Client: The target is a DUF5678 domain-containing protein from a Thermoprotei archaeon.

Target sequence: MHGEVERKTFMLSYTFLPVKKNIVVKGVDEEIYRKVKAKASLLGIRVSDAVNMALKAWVEDFFDEQEENRRVARAFIEKNKHLKGKYLVVAKGKVMGVYDTLDEAIIVLRKLWNEGVRKAILTEIGEEKEVLEWGGGSFELISD

Starting binder: SPFFIEAPLIKGLFKIKDGDNVDEALAEFNRIADETDDSEEDKRGIKRIGRRFANIVKAKRAQQ

Folding the sequences together gives this model.
Amino acid sequence: MHGEVERKTFMLSYTFLPVKKNIVVKGVDEEIYRKVKAKASLLGIRVSDAVNMALKAWVEDFFDEQEENRRVARAFIEKNKHLKGKYLVVAKGKVMGVYDTLDEAIIVLRKLWNEGVRKAILTEIGEEKEVLEWGGGSFELISD
Amino acid sequence: SPFFIEAPLIKGLFKIKDGDNVDEALAEFNRIADETDDSEEDKRGIKRIGRRFANIVKAKRAQQ
């Protein structure tokens, strides 16, 4: 440890450490909060630890199947640009297939629907140029 | 970029495929797309797929 700590310089060196804040949340259900306190006591943890675990779980559960499907689709497209013009279906976190026509892709979506799937990626493998054209006011704002 | 399709949009595609009035089904599909919490870029992609599929369905019915 270096001797005396310069407040700002030393704190800047540690800005990557986790920061905890005191916050006020109104409207919390009294019965649920009582159960949270009881469970924290049973587990031998602080109430703040229990709340942080709950917030983390809720945020991580918000990561839905569709974000996984999007990640899988992006990775597949990056590796398979030679399939430009074909239709990609991704569901359940994996590539279901690549199809020559939309009709074929939609038949697959119906099969997945019958299996209980309610979220998927359906996209044409190809250039972002079509997305850039007329609605492209946003792209005029994006310069290299 | 890939766009998300969720249950209402998936059902919308089935209505375009199976429905008696393709144009009406496409209009409903587009309305559902506008109601999603997707980016405007993704909404445009969704609508493009709907339009292309509606054109395929119309073309096939015209051949029958």

Every binding outcome here is computed from predicted structures, and nothing is measured.

What happens when the binder takes Phe4Tyr, Ile49Val and Lys60Met?

Consultant: Predicted binding is much weaker than for the starting design. Originally, Phe4 in the binder's N-terminal loop rests against target Gln66, Arg70 and Ile121. In helix 3, Ile49 meets target Leu102 and Leu122, while Lys60 pairs with target Asp103. The mutations add a hydroxyl, shorten a hydrophobic side chain and remove a charge, but the mutant has no reliable placement to show which matters.

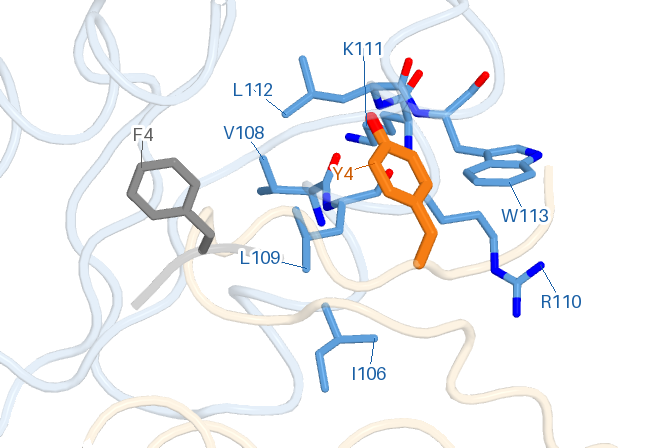
Phe4Tyr is overlaid on the earlier pose, with the old side chain gray, the new one orange, and target residues including Ile106, Arg110 and Trp113 blue. These views use one predicted model apiece and draw its polar contacts as dashes; the discussion ignores those that don't recur across predictions.

Client: What about Glu6Lys, in the N-terminal loop?

Consultant: It scores far below the start. Glu6 only grazes target Gln66, Arg118 and Lys119. A lysine might be repelled by the latter two, though the mutant's position is too uncertain to confirm that.

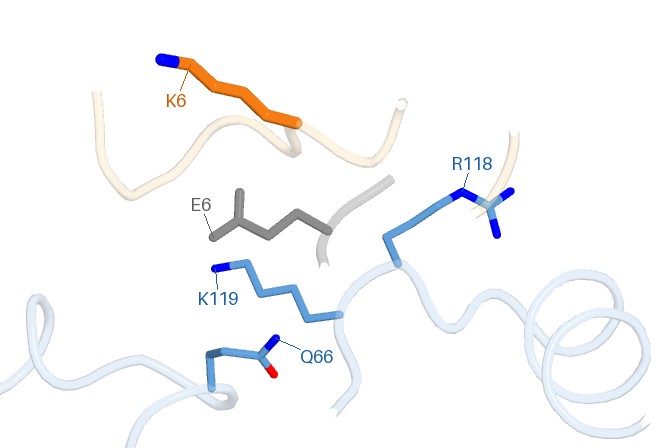
Glu6Lys is overlaid on the earlier pose near target Gln66, Arg118 and Lys119.

Client: And Ile49Gln, in helix 3?

Consultant: That is expected to reduce affinity sharply. Isoleucine fits against target Leu102 and Leu122, where a polar amide would probably give up water without finding hydrogen-bond partners. No dependable complex emerges.

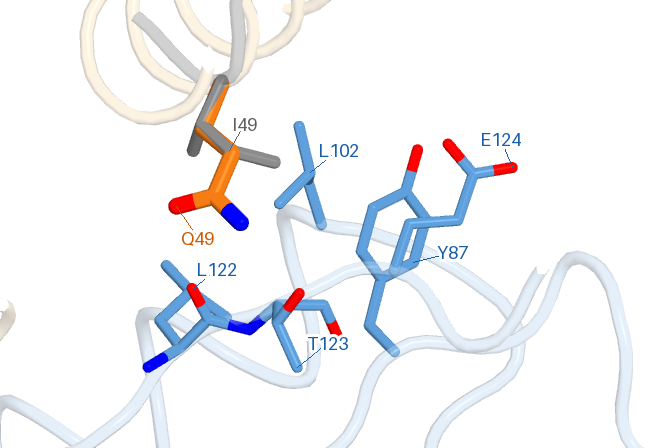
Ile49Gln is superimposed on the earlier pose beside target Tyr87, Leu102 and Leu122.

Client: How do Phe4Gln, Phe14Leu and Arg44Tyr fare together?

Consultant: The mutant scores far below the start, with no trustworthy pose. Phe14, in helix 1, lies across target Ile106, Leu109, Arg110 and Trp113, whereas Arg44, in helix 3, has no consistent partner. Losing both phenylalanine rings plausibly costs packing, but the three effects cannot be separated.

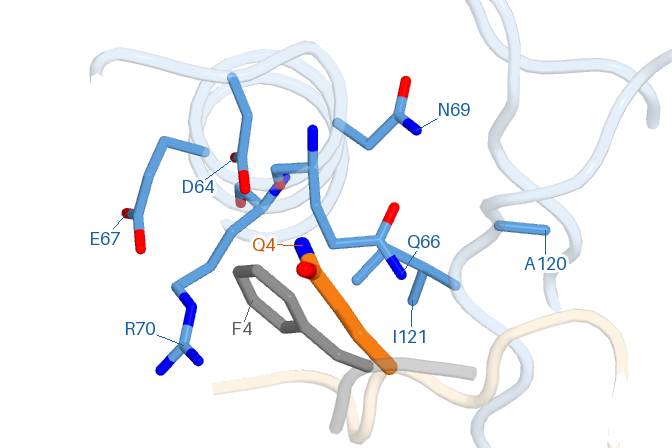
Phe4Gln is overlaid on the earlier pose near target Gln66, Arg70 and Ile121.

Client: What does Lys60Glu do?

Consultant: It makes predicted binding much weaker. The salt bridge to target Asp103 gives way to two neighboring negative charges, whose repulsion is the likely cause. The binder shifts, and its Pro2 leaves target Arg74, although its Arg52 gains a hydrogen bond to target Tyr87.

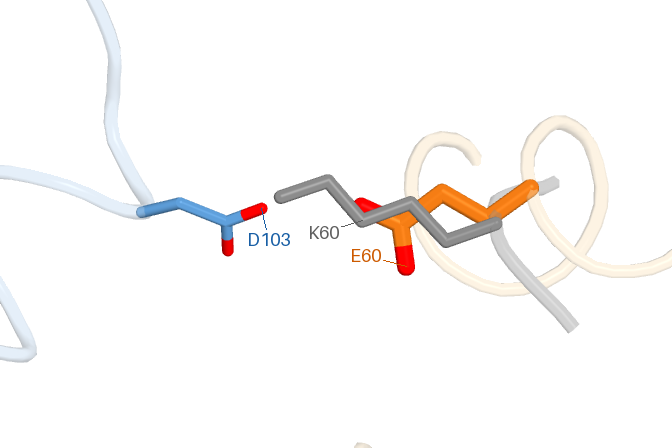
Lys60Glu is shown with target Asp103.

Client: And Arg48Thr, also in helix 3?

Consultant: This scores far below the start. Arg48 has no persistent contact with the target, and the mutant cannot be placed reliably, so the contacts leave the loss unexplained.

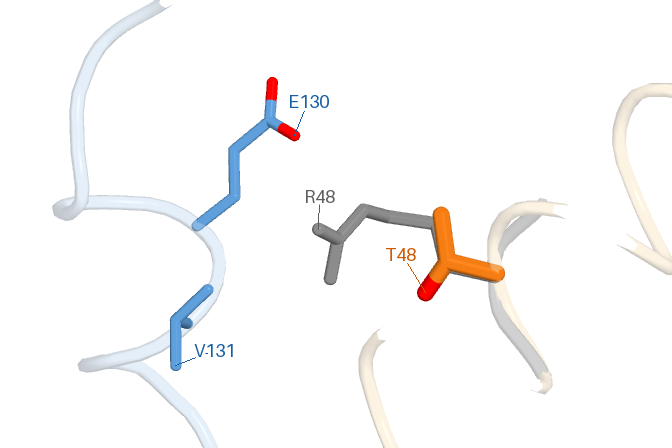
Arg48Thr is superimposed on the earlier pose with target Glu130 and Val131.

Client: What comes of Glu6Thr, Ile10Val and Arg48Glu?

Consultant: Together they are expected to reduce affinity greatly. The binder loses a negative charge near target Arg118 and Lys119, shortens a helix 1 side chain that touches target Trp113, and reverses the charge at position 48. Its new contacts are uncertain, and no single mutation can be blamed.

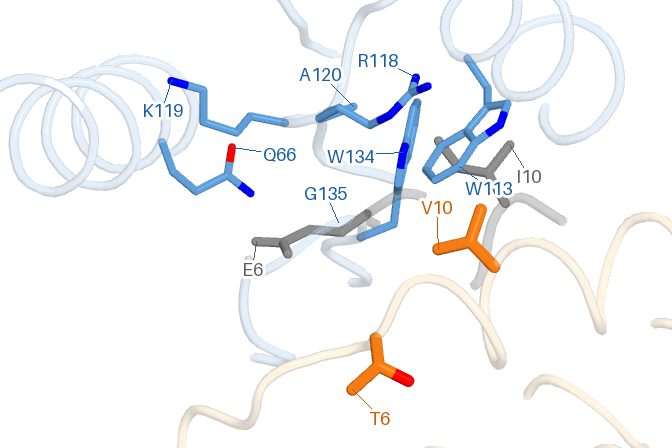
Ile10Val and Glu6Thr appear with target Gln66, Trp113, Arg118 and Lys119.

Client: How about Ile5Leu, Lys17Glu and Gly19Ser?

Consultant: Predicted binding is much stronger, and all three carry forward in the best design so far. In the loop, Leu5 keeps isoleucine's backbone hydrogen bond with target Ala120 and its packing against Leu122, but loses the bond to Gln66. In helix 1, position 17 trades a salt bridge with target Asp103 for one with Arg110. Loop position 19 has no regular partner either way, while binder Arg52 gains a hydrogen bond to target Tyr87. The new charge pairing may help, but it is not tested alone.

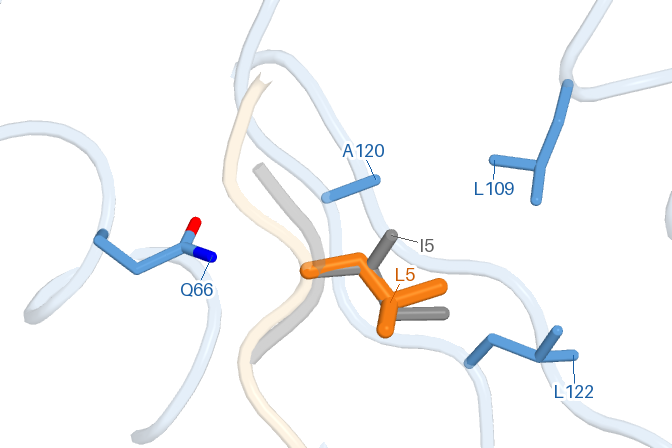
Ile5Leu is shown with target Gln66, Leu109, Ala120 and Leu122.

Client: From there, what do Glu17Lys, Gly45Ala and Ile49Leu do?

Consultant: The mutant scores below the best design so far. Position 17 switches from target Arg110 back to Asp103. In helix 3, Ala45 loses glycine's faint contact with target Glu127, and Leu49 meets target Leu102 and Leu122, where isoleucine meets Tyr87 and Leu102. Binder Phe3 also loses its backbone bond with target Leu122 and its packing on Thr123. This fits a preference for Glu17 without proving it.

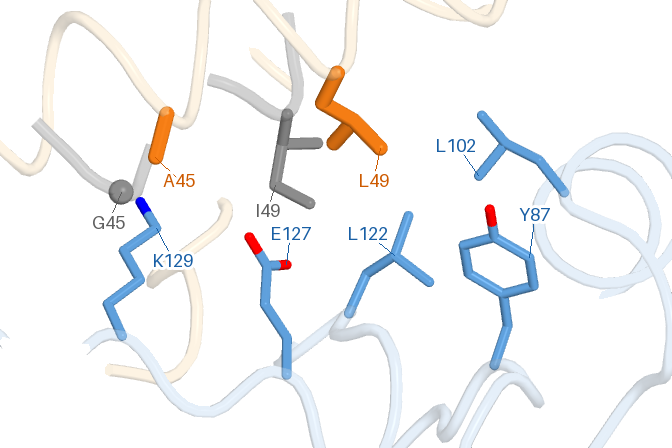
Ile49Leu and Gly45Ala appear with target Tyr87, Leu102, Leu122 and Glu127.

Client: And Ser1Tyr, Asp18Trp and Ile56Val?

Consultant: They are expected to reduce affinity substantially. Tyr1 replaces a loosely engaged terminal serine and reaches target Lys129. However, Trp18 in helix 1 merely leans on target Arg110, where aspartate forms a salt bridge. In helix 3, the shorter Val56 loses target Leu102 and only skims Asp103. Binder Phe3 and Ile49 lose contacts too, so several losses may add up.

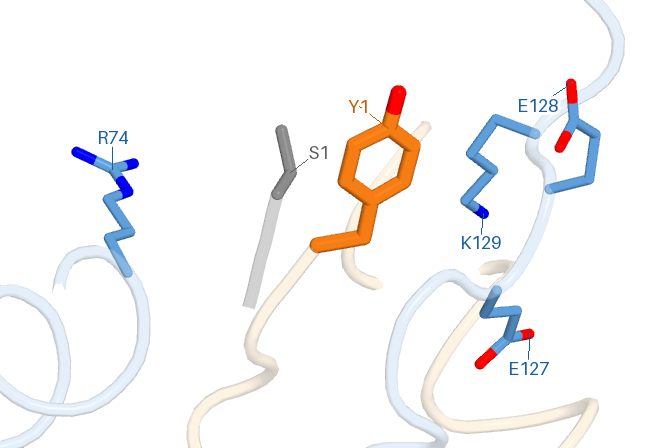
Ser1Tyr is shown with target Arg74, Glu127, Glu128 and Lys129.

Client: What happens with Phe3Tyr, Phe14Glu and Ile56Leu?

Consultant: Predicted binding is far weaker, and the binder's placement is unresolved. Glu14 puts a charge where a ring covers the largely hydrophobic patch around target Ile106, Leu109 and Trp113. That is a plausible cause, though the mutations at Phe3, beside target Thr123, and Ile56, beside target Leu102, may contribute.

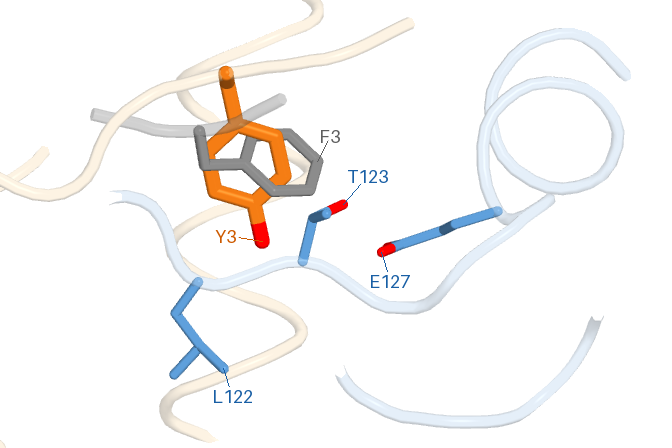
Phe3Tyr is overlaid on the earlier pose near target Leu122, Thr123 and Glu127.

Client: What about Leu13Asp, in helix 1?

Consultant: It scores far below the best design so far. Leu13 makes a hydrophobic contact with target Ile106, which a short, charged aspartate probably cannot replace, since burying a carboxylate is costly. The mutant has no convincing bound arrangement.

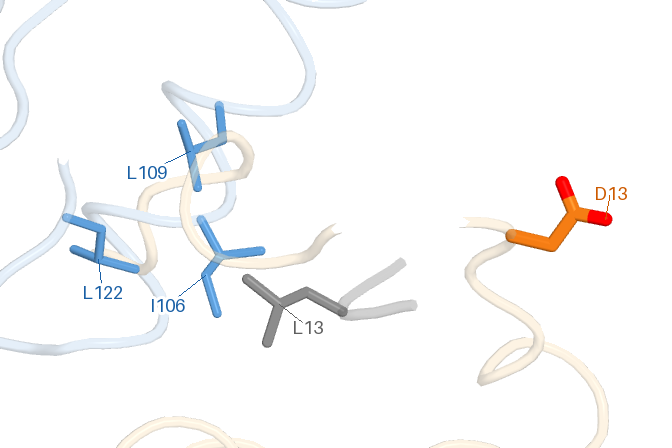
Leu13Asp is superimposed on the earlier pose beside target Ile106, Leu109 and Leu122.

Client: And Phe4Leu?

Consultant: Predicted binding is essentially unchanged, and Phe4 stays. The ring's packing against target Gln66, Arg70 and Ile121 gives way to a backbone hydrogen bond to Gln66 and packing against Leu122. Binder Arg44 also gains a salt bridge with target Glu140. An aromatic ring therefore seems dispensable here, perhaps because other contacts compensate.

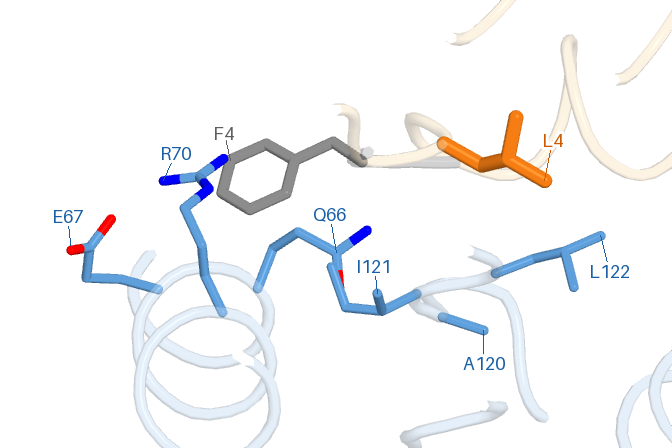
Phe4Leu appears with target Gln66, Arg70, Ile121 and Leu122.

Client: How does Ile10Ser fare?

Consultant: It is expected to reduce affinity. Ile10 touches target Trp113, Arg118 and Lys119, whereas the small, polar serine retains only Trp113. Binder Ala7 loses its backbone bond with target Arg118, and binder Pro2 and Phe4 lose some packing. Isoleucine's bulk may help seat the neighboring loop.

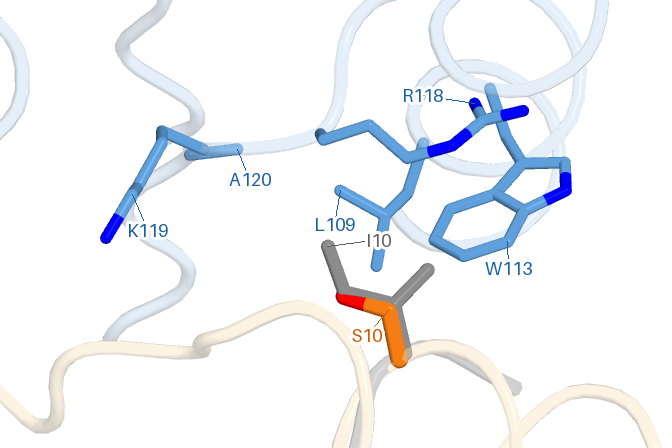
Ile10Ser is shown with target Trp113, Arg118 and Lys119.

Client: What do Glu6Pro, Glu17Lys and Arg44Leu give?

Consultant: Much weaker predicted binding. In the best design so far, Glu6 forms a salt bridge with target Lys119, which proline hardly reaches. Lys17 again swaps target Arg110 for Asp103, and Leu44 loses a marginal contact with target Trp134. The binder moves, and its loop loses packing on target Ile121 and a backbone bond with Leu122. Proline's rigidity and the altered charges could all contribute.

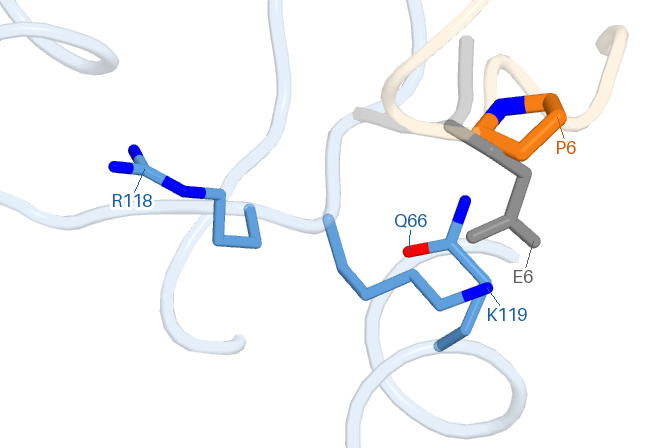
Glu6Pro appears with target Gln66, Arg118 and Lys119.

Client: And Ala7Ile, Phe14Gln and Glu17Arg, all in helix 1?

Consultant: This mutant scores far below the best design so far and cannot be positioned with confidence. Ala7 sits against target Trp113 and Arg118, where isoleucine may be too bulky. Gln14 gives up the ring's broad packing, and Arg17 replaces a partner of target Arg110 with a like charge. Any of these could be responsible.

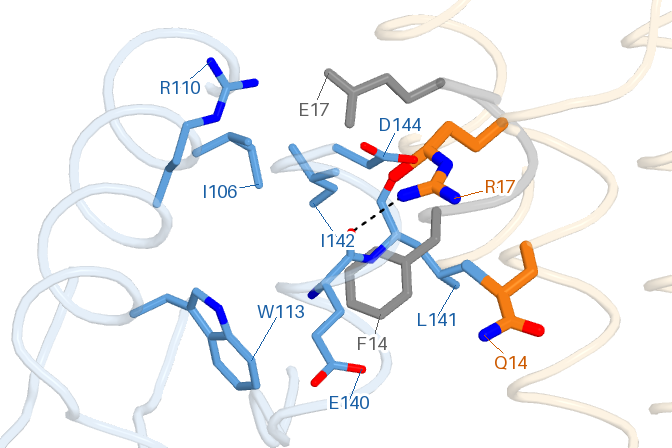
Phe14Gln and Glu17Arg are shown with target residues including Ile106, Arg110 and Trp113.

Client: What about Ile16Met, in the same helix?

Consultant: It is expected to enhance affinity, and this mutant becomes the best design so far. Neither side chain contacts the target consistently, so the effect is presumably indirect. The binder shifts: its Phe3 gains a backbone hydrogen bond to target Thr123, and its Phe4 takes over target Ala73 and Arg74 from Pro2, which also leaves target Ile121. The contacts do not reveal why methionine prompts this.

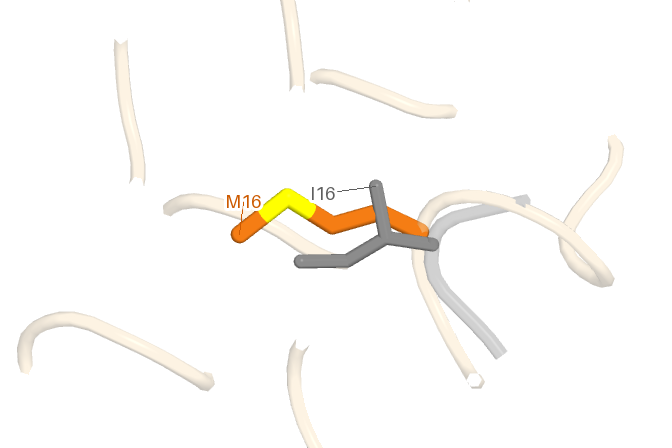
Ile16Met is shown with no target residue near enough to draw.

Client: On that background, what does Leu5Tyr do?

Consultant: Predicted binding becomes much weaker. Tyr5 still touches target Leu122, but its backbone hydrogen bond moves from Leu122 to Ala120. The pose changes, and the newly gained contacts of binder Phe3 and Phe4 disappear. The larger ring may push the loop out of alignment with the target strand.

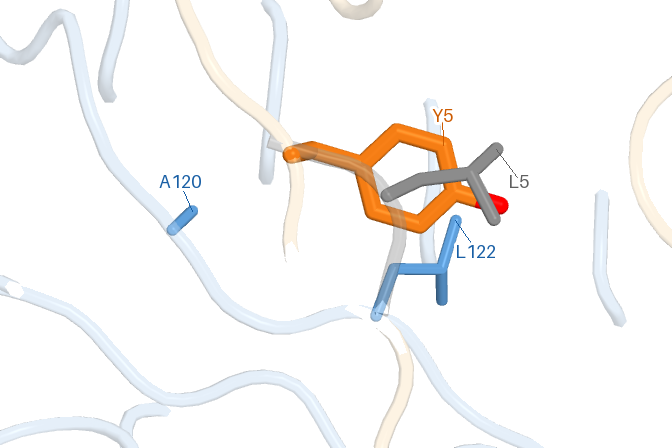
Leu5Tyr appears with target Ala120 and Leu122.

Client: And Phe4Tyr, Arg48Gln and Arg52Met?

Consultant: The combination scores far below the best design so far. In helix 3, Met52 cannot keep arginine's salt bridge with target Glu124 or its hydrogen bond to Tyr87, and Gln48 loses a glancing contact with Glu124. Tyr4 hydrogen-bonds to target Arg70 but leaves Ala73, Arg74 and Thr123. As the binder shifts, its Ala7 and Ile10 gain packing on target Trp113, while its loop loses bonds to target Gln66, Leu122 and Thr123. The lost polar contacts probably matter, though no mutation is isolated.

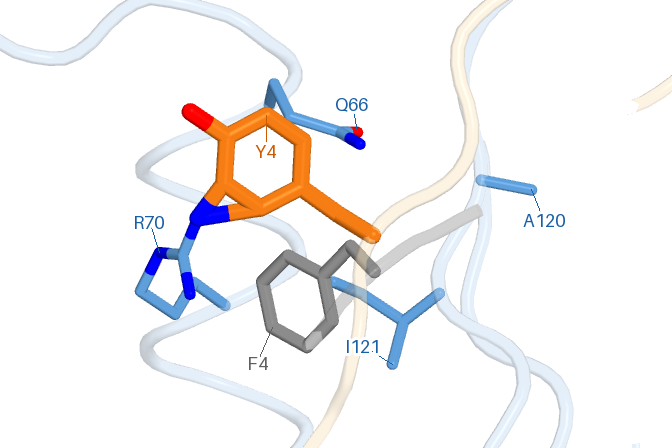
Phe4Tyr is shown with the old binder overlaid on the new pose, near target Gln66, Arg70 and Ile121.

Client: Which design is best overall?

Consultant: The one carrying Ile5Leu, Ile16Met, Lys17Glu and Gly19Ser. Its predicted binding is much stronger than the start's, and its interface is modelled with confidence.

Final binder: SPFFLEAPLIKGLFKMEDSDNVDEALAEFNRIADETDDSEEDKRGIKRIGRRFANIVKAKRAQQ

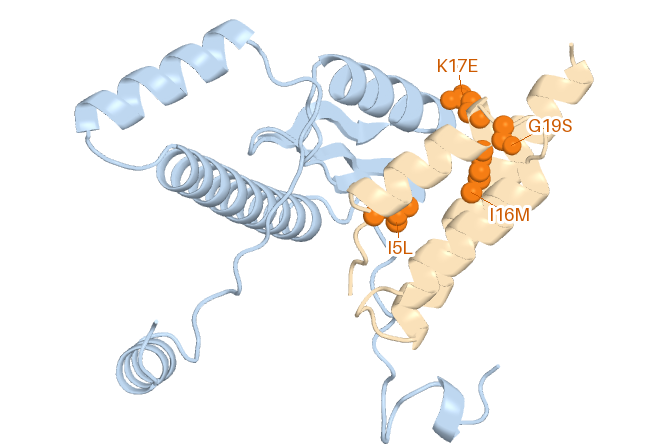
The final complex shows the target in pale blue and the binder in pale orange, with side chains that differ from the start as orange spheres.

Client: What does this target want from a binder?

Consultant: The predictions favor a loop lying along the target strand, with the backbones of binder Phe3 and Leu5 bonded to target Thr123 and Leu122. Phenylalanine suits position 4, as does leucine where tested, and position 5 prefers leucine to tyrosine.

They also favor a hydrophobic center. Binder Ile10, Leu13 and Phe14 cover target Ile106, Leu109 and Trp113, while binder Ile49, Phe53 and Ile56 gather around target Leu102. Complementary charges surround it: binder Glu6 pairs with target Arg70, Glu17 and Asp18 with target Arg110, Arg52 with target Glu124, and Lys60 with target Asp103. Glu17 is accommodated despite also lying near that aspartate.

Single mutations argue against polar replacements at binder positions 10, 13 and 49, and against charge reversals at 6 and 60. Positions with little direct contact count too: the predictions favor methionine over isoleucine at 16, and arginine over threonine at 48.